The binder covers a largely helical face of a bacterial carrier domain-containing protein, where exposed leucines, a valine and a phenylalanine lie among acidic residues and stretches of loop.

Target sequence: MPDSTKLEHRIAALFSDKLNVQVPSLETDLIETGLVDSLTFVEFLAHLEQDFAIHVSLEDLEIDHFRTITSIAAFVATKSHNGIRASARK

The starting design is a 63-residue minibinder that lays two helices against this face: PPSLEGRRWVRRILEDARRDLRRRIRALAAAGAEVSEEERRLERRVRRKIEERLEALDAEEAA

The predicted pose of the binder on its target:
């Protein structure tokens, strides 16, 4: 299993360090609380793609993927295993 | 497949973000604030991503 706790903490750090947003817990509803407005959300996506070397397509943009840090970490884990790195050197 | 409701949510997010980005740039200019090279690079990347995704939404709806 991927280490989702490590991913969750990296994503929380992204919010605090790059976006200056202090998310109170990993299960805080980012949508309902309004902690992340539309511009901050799109900025977050840009940082997420860069820091985790993933691509967030239009089809990936579903509200439940991004409701909490826990959900985001699960989404990132799925995209990372989808193989941005093709077969590596042996 | 994405729902019509989900597609409307995504478009609203992107349109709101585009509007807010423009407002932020205008506010900084009016205040005489300096914008670093790093901040300009982020702004351009974010704007391009917003436009690309809105164009993709438009292309889907026109099909």
């Amino acid at each position: 299993m991927p280490d989702s706790t490590k991913l969750e903490h990296r994503i929380a750090a992204l919010f605090s360090d790059k976006l200056n947003v202090q998310v109170p817990s990993l299960e805080t509803d980012l949508i309902e609380t309004g902690l992340v407005d539309s511009l901050t959300f799109v900025e977050f996506l840009a940082h997420l793609e860069q820091d985790f070397a993933i691509h967030v397509s239009l089809e990936d943009l579903e509200i439940d993927h991004f409701r909490t840090i826990t959900s985001i970490a699960a989404f990132v884990a799925t995209k990372s295993h989808n193989g941005i790195r093709a077969s590596a050197r042996k | 497949p994405p729902s019509l409701e989900g597609r409307r949510w995504v478009r609203r997010i992107l349109e709101d973000a585009r509007r807010d980005l423009r407002r932020r740039i205008r506010a900084l200019a009016a205040a005489g604030a300096e914008v670093s090279e790093e901040e300009r690079r982020l702004e351009r990347r974010v704007r391009r991503k917003i436009e690309e995704r809105l164009e993709a939404l438009d292309a889907e709806e026109a099909a």

All structures here are computed, and every statement about binding is a prediction drawn from a modeled interface, not a measurement. Substitutions are always in the binder. Each mutant is built on and compared with the reference, the best design so far, which is initially the starting design.

The first mutant changes V to I at position 46, L to F at position 57 and E to G at position 60, and predicted affinity falls sharply. In the reference, these second-helix residues lie by target E43, L58 and E59, respectively. Glycine removes a repulsive charge but tends to destabilize helices. The mutant cannot be placed reliably on the target, so the cause remains open.

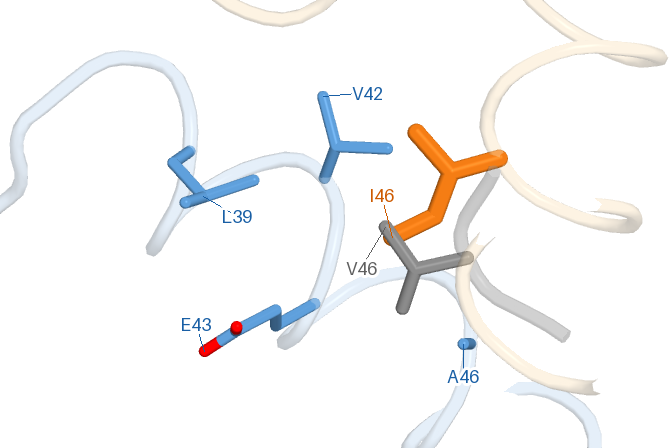
V to I at position 46 is shown near target L39, V42, E43 and A46, with the old side chain gray, the new one orange and target residues blue. These views use one predicted model apiece and draw its polar contacts as dashes; the text follows the consensus of the predictions, so the two can differ.

Changing L to E at position 21 is predicted to diminish binding greatly. Binder L21, on the first helix, rests against target L39, whereas the glutamate mutant has no dependable docking position. A charge is probably a poor replacement for this hydrophobic contact.

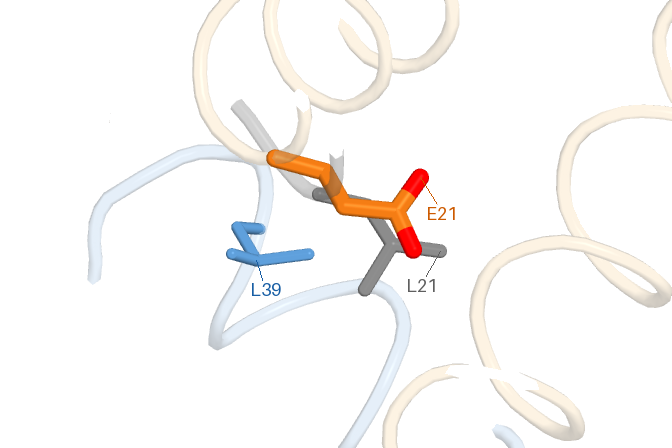
L to E at position 21 is shown beside target L39.

With R to L at position 53, on the second helix, predicted affinity rises. The arginine forms a salt bridge with target E49 and a hydrogen bond to the backbone of target V56. Leucine instead nestles against target S57, L58 and L61, while binder K49 takes over the backbone bond. Covering the target's leucines with a nonpolar side chain seems worth more than the salt bridge. This mutant becomes the reference.

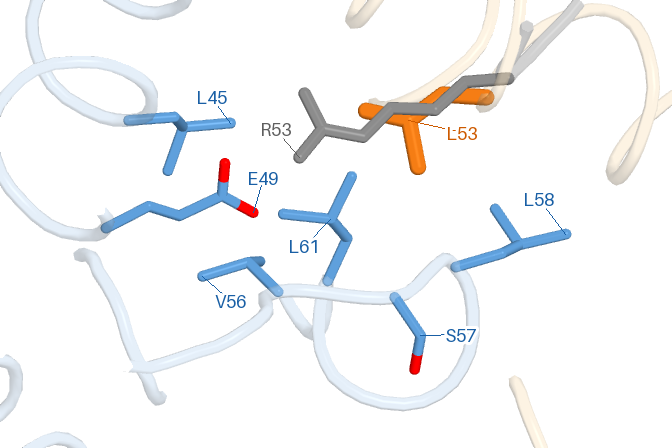
R to L at position 53 is shown among target E49, V56, S57, L58 and L61.

A mutant with I to A at position 13, L to F at position 14 and A to S at position 56 scores below the reference. Alanine gives up the isoleucine's packing against target S38 and F41, while phenylalanine reaches target V42 and L61, and serine stays on target L58. The added packing may not make up for the gap at position 13.

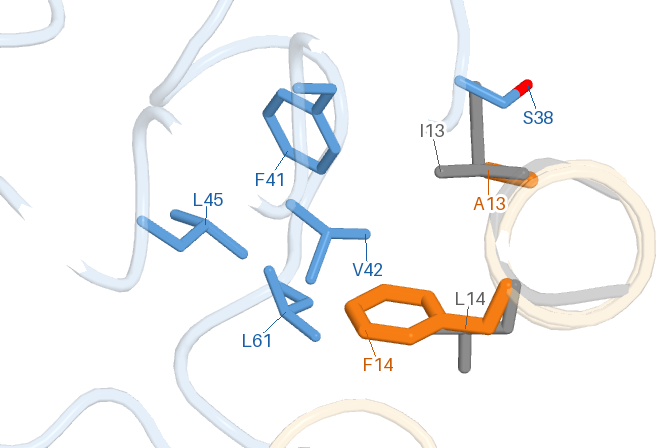
L to F at position 14 and I to A at position 13 appear with target S38, F41, V42 and L61.

Combining W to Y at position 9, L to M at position 53 and L to W at position 57 makes predicted affinity fall steeply. Binder W9 spans target I31, F41 and I63, but the smaller tyrosine reaches only the last. Methionine shifts from target L58 toward V56, while the new tryptophan still meets target L58. Thinner hydrophobic coverage is a plausible cause.

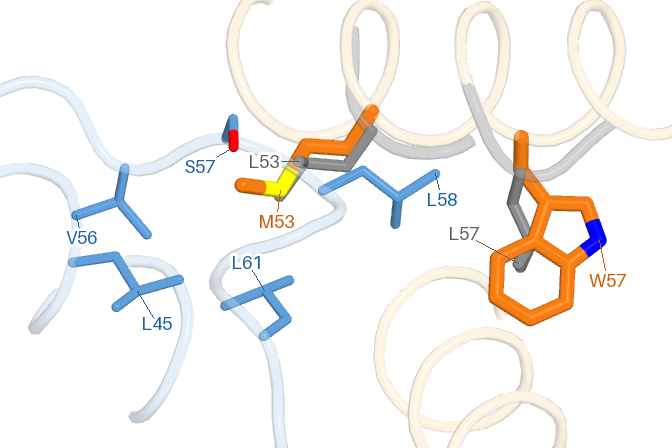
L to M at position 53 and L to W at position 57 appear with target V56, S57, L58 and L61.

Substituting K to L at position 49 leaves predicted affinity about level. Lysine's salt bridge to target E49 and hydrogen bond to target V56 give way to packing against target L45 and A46. The polar losses and nonpolar gains appear to cancel, and the reference keeps its lysine.

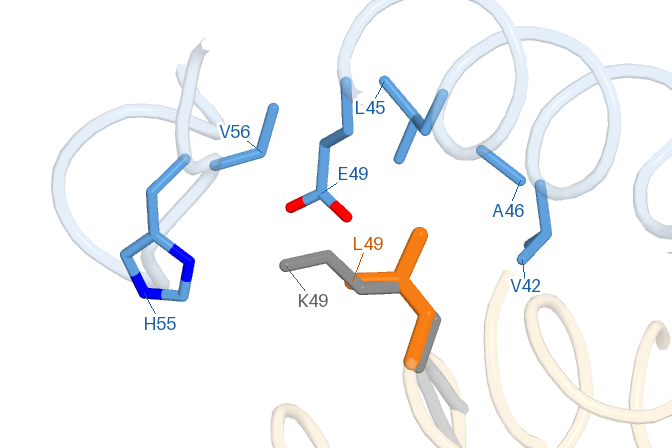
K to L at position 49 is shown near target V42, L45, A46, E49 and V56.

Together, I to Y at position 13, D to W at position 20 and A to M at position 56 score far below the reference. All three larger residues keep their target partners, and tyrosine adds a hydrogen bond to the backbone of target V36. The contacts do not account for the drop.

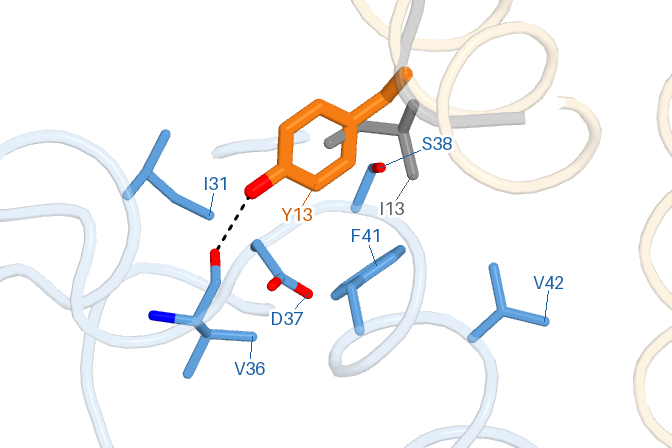
I to Y at position 13 is shown near target V36, S38 and F41.

The combination of L to A at position 14, R to I at position 45 and L to F at position 57 is predicted to diminish binding severely. Alanine loses a faint contact with target V42, and isoleucine cannot make arginine's hydrogen bond to target Q50. Phenylalanine remains against target L58. Any of the three could contribute.

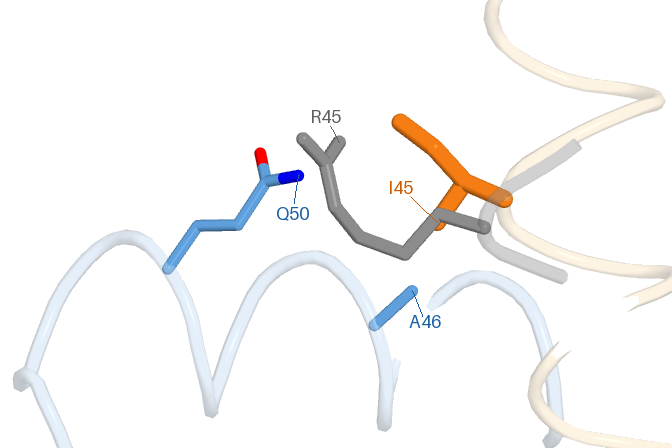
R to I at position 45 is shown beside target A46 and Q50.

With L to F at position 42, the mutant scores about the same as the reference. Leucine touches target H47, and the ring extends to target E43 and A46 as well. The wider contact brings no clear predicted benefit, and the substitution is not adopted here.

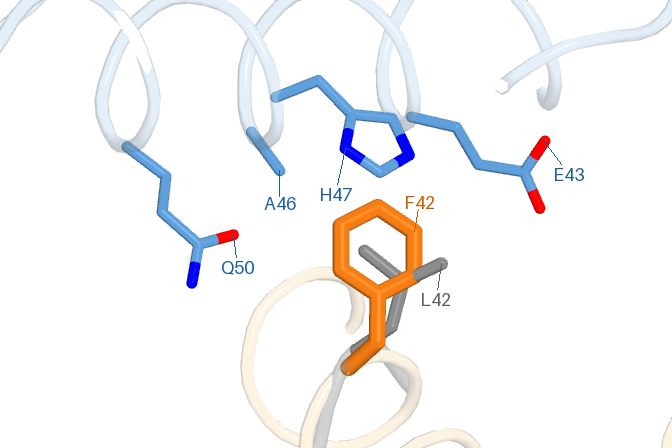
L to F at position 42 is shown near target E43, A46 and H47.

After D to S at position 16, V to A at position 46 and L to V at position 57, predicted affinity falls a long way. Serine gains a hydrogen bond to target S38, and the new valine still meets target L58, but alanine only grazes target V42 and E43. Shrinking two hydrophobic side chains may loosen the second helix's fit.

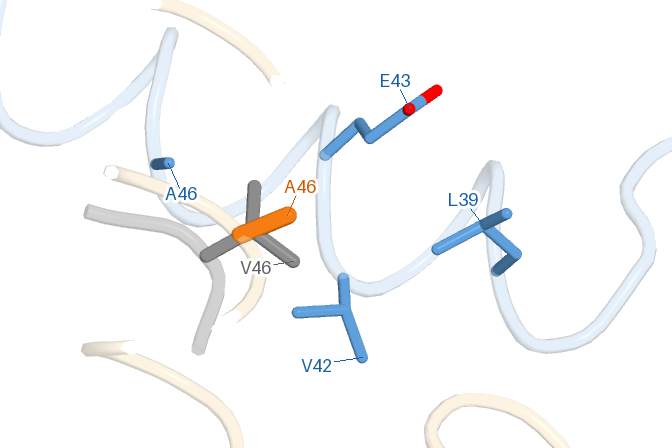
V to A at position 46 is shown near target V42 and E43.

A mutant carrying L to V at position 14, A to L at position 17 and L to V at position 53 scores far below the reference. Binder A17 sits close against target S38 and V42, where leucine might crowd, and valine may be too short to replace binder L53. Both ideas are tentative, because the modeled complex is too uncertain to read.

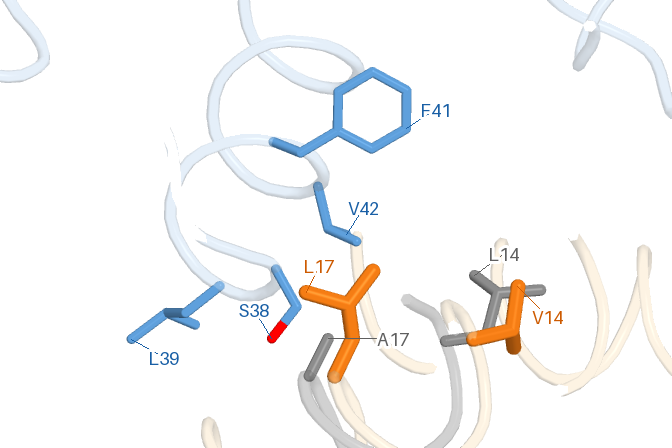
A to L at position 17 and L to V at position 14 appear with target S38, L39, F41 and V42.

Changing R to L at position 45, L to Y at position 53 and L to D at position 57 is predicted to diminish binding greatly. Tyrosine keeps leucine's partners and bonds to the backbone of target V56, but binder K49 loses that bond, and position 45 loses its own to target Q50. Aspartate hardly reaches target L58, and its charge probably suits that nonpolar neighbor poorly.

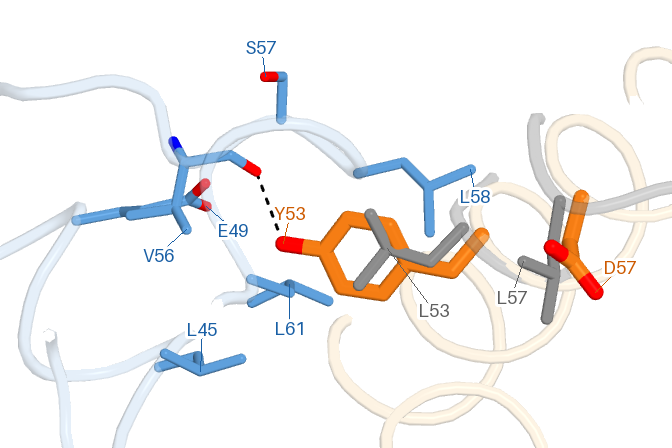
L to Y at position 53 and L to D at position 57 appear with target V56, S57, L58 and L61.

With V to S at position 10, I to F at position 13 and A to L at position 56, predicted affinity falls sharply. Serine lets go of target L61, while the two enlarged residues keep their old partners. The lost hydrophobic contact, the extra bulk or both may be responsible.

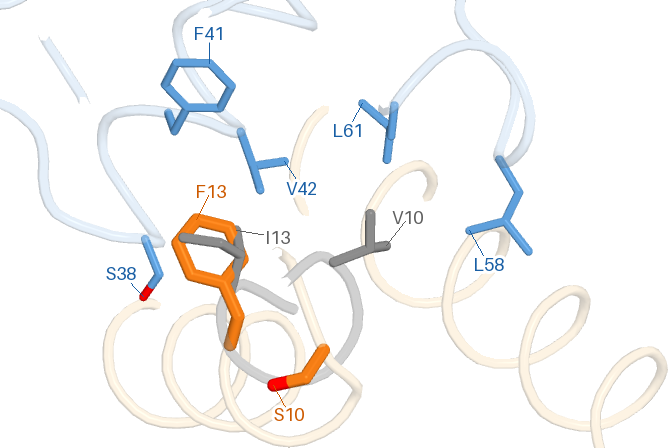
I to F at position 13 and V to S at position 10 appear with target S38, F41 and L61.

Along the first helix, A to L at position 17, L to V at position 21 and R to Y at position 24 together score far below the reference. The new leucine reaches target L39, but binder positions 20 and 21 lose touch with it, and tyrosine cannot keep arginine's salt bridge to target E43. These losses likely outweigh the new contacts.

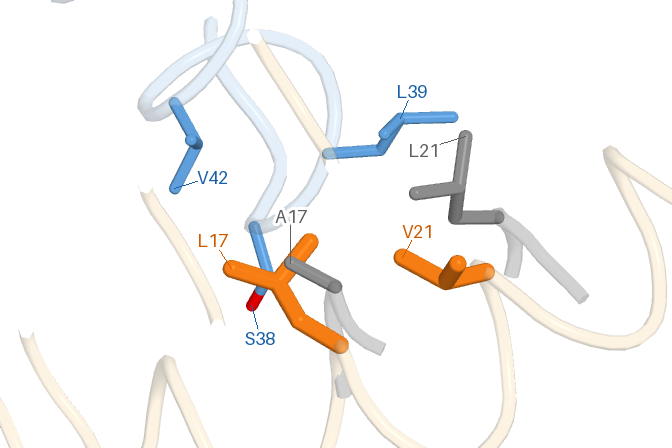
A to L at position 17 and L to V at position 21 appear with target S38, L39 and V42.

Introducing L to Y at position 14, D to T at position 16 and R to N at position 45 makes predicted affinity fall steeply. Tyrosine settles against target V42 and L61, and threonine against target S38, but asparagine leaves target A46 and Q50. Binder R24, E52 and L53 also shed contacts, suggesting a wider disturbance.

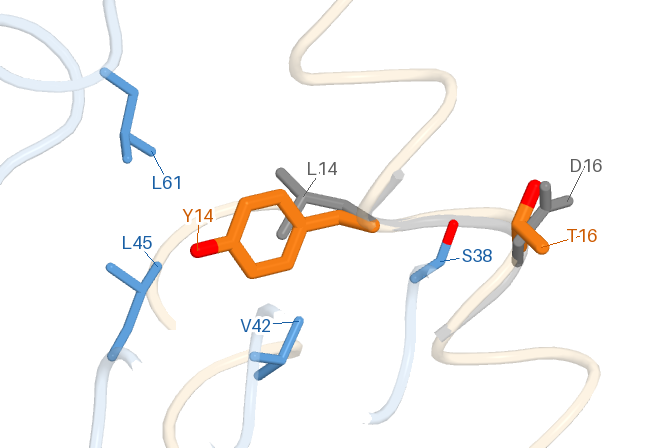
L to Y at position 14 and D to T at position 16 appear with target S38, V42 and L61.

The set of L to F at position 42, R to Y at position 45 and E to R at position 52 is predicted to boost binding. Phenylalanine again covers target E43, A46 and H47. Tyrosine lies on target A46 and bonds to target E49 in place of Q50. Binder R52 gives up glutamate's hydrogen bond to target H55, though its charge may suit this acidic surface. Since the phenylalanine is neutral alone, the gain probably involves position 45, position 52 or the combination. All three substitutions enter the reference.

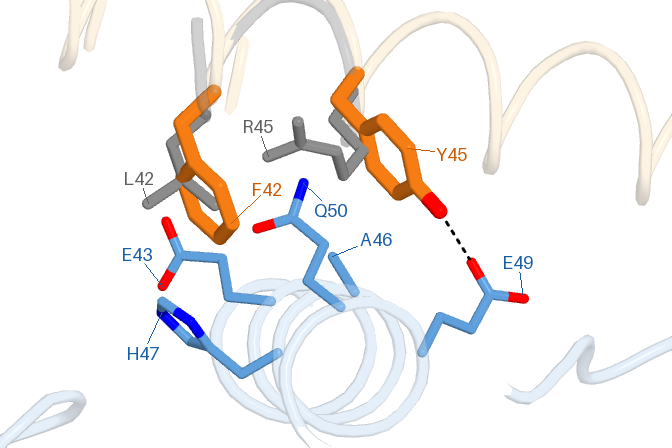
L to F at position 42 and R to Y at position 45 appear with target E43, A46, H47, E49 and Q50.

Changing P to M at position 2, in the binder's opening loop, leaves predicted affinity essentially unchanged. Methionine reaches target L58, which proline does not, but binder R7 leaves that residue and binder W9 slips off target F41. The trade appears even, and proline stays.

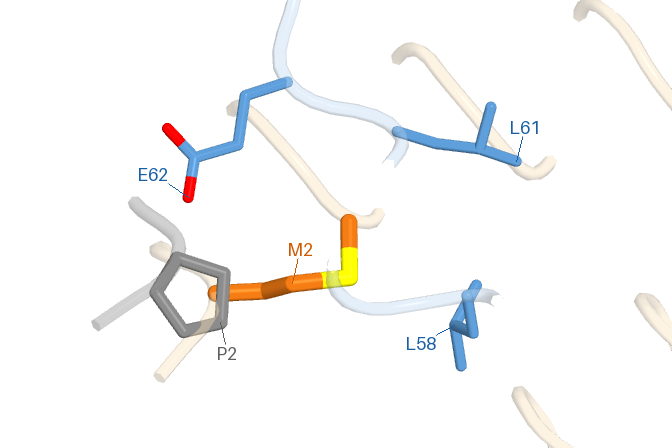
P to M at position 2 is shown near target L58, L61 and E62.

A mutant with R to L at position 7, I to V at position 13 and Y to R at position 45 scores below the reference. Position 7 loses target L58 and position 45 loses its hydrogen bond to target E49, while valine keeps isoleucine's partners. The two losses are the likelier causes.

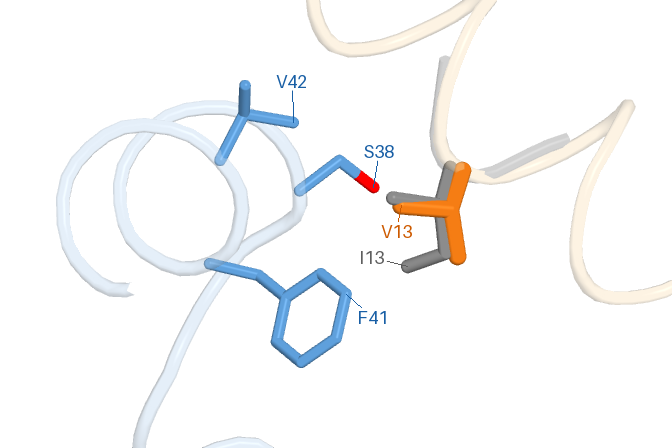
I to V at position 13 is shown near target S38, F41 and V42.

On its own, I to V at position 13 scores on a par with the reference, which retains isoleucine. Either branched side chain fits against target S38 and F41. This points to position 7, position 45 or both as the source of the preceding drop.

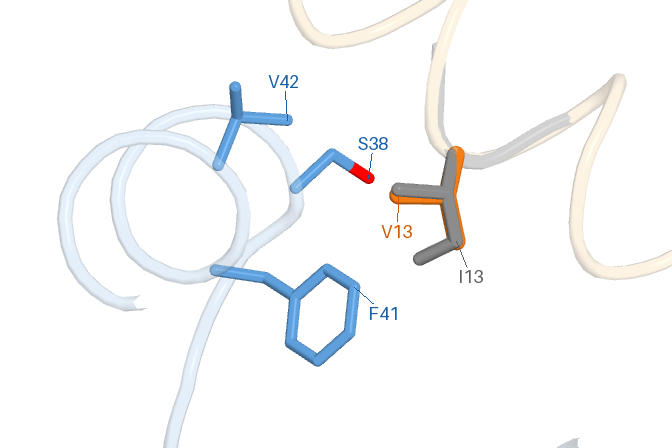
I to V at position 13 appears with target S38, F41 and V42.

The best design overall carries L to F at position 42, R to Y at position 45, E to R at position 52 and R to L at position 53. It scores far above the starting design, and its interface is modeled with confidence.

Final sequence: PPSLEGRRWVRRILEDARRDLRRRIRALAAAGAEVSEEERRFERYVRRKIERLLEALDAEEAA

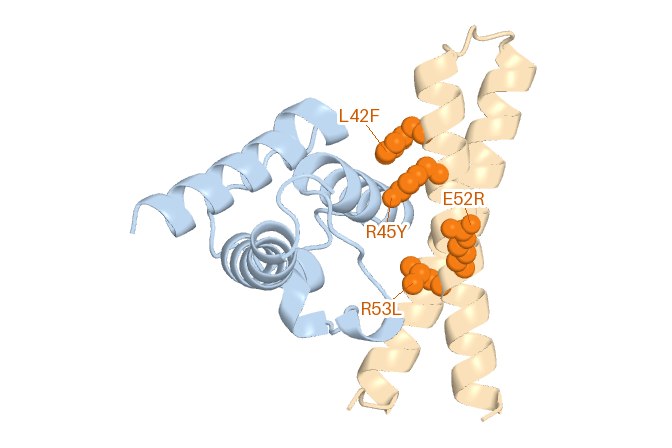
The whole final complex is shown with the target pale blue, the binder pale orange and the side chains that differ from the start as orange spheres.

Against this target, the predictions favor a closely fitted hydrophobic center with polar partners for the surrounding acids. On the binder's first helix, that means a large aromatic W9 over target I31, F41 and I63, a nonpolar V10 on target L61, and isoleucine or valine at position 13 against target F41. A small A17 follows, then L21 on target L39 and a positive R24 paired with target E43.

On the second helix, the clearest preference is for leucine over arginine at position 53, against target L58 and L61, with binder A56 and L57 alongside. Binder F42, Y45 and R52 are favored as a group, with the tyrosine bonding to target E49, and binder position 49 accepts lysine or leucine.

The predictions argue most directly against glutamate at binder position 21. They also discourage alanine or aromatics at position 13, leucine at position 17 and replacing binder L14, A56 or L57, although those warnings come only from mutants with several substitutions. Extra bulk or an extra contact is not enough by itself to raise predicted affinity.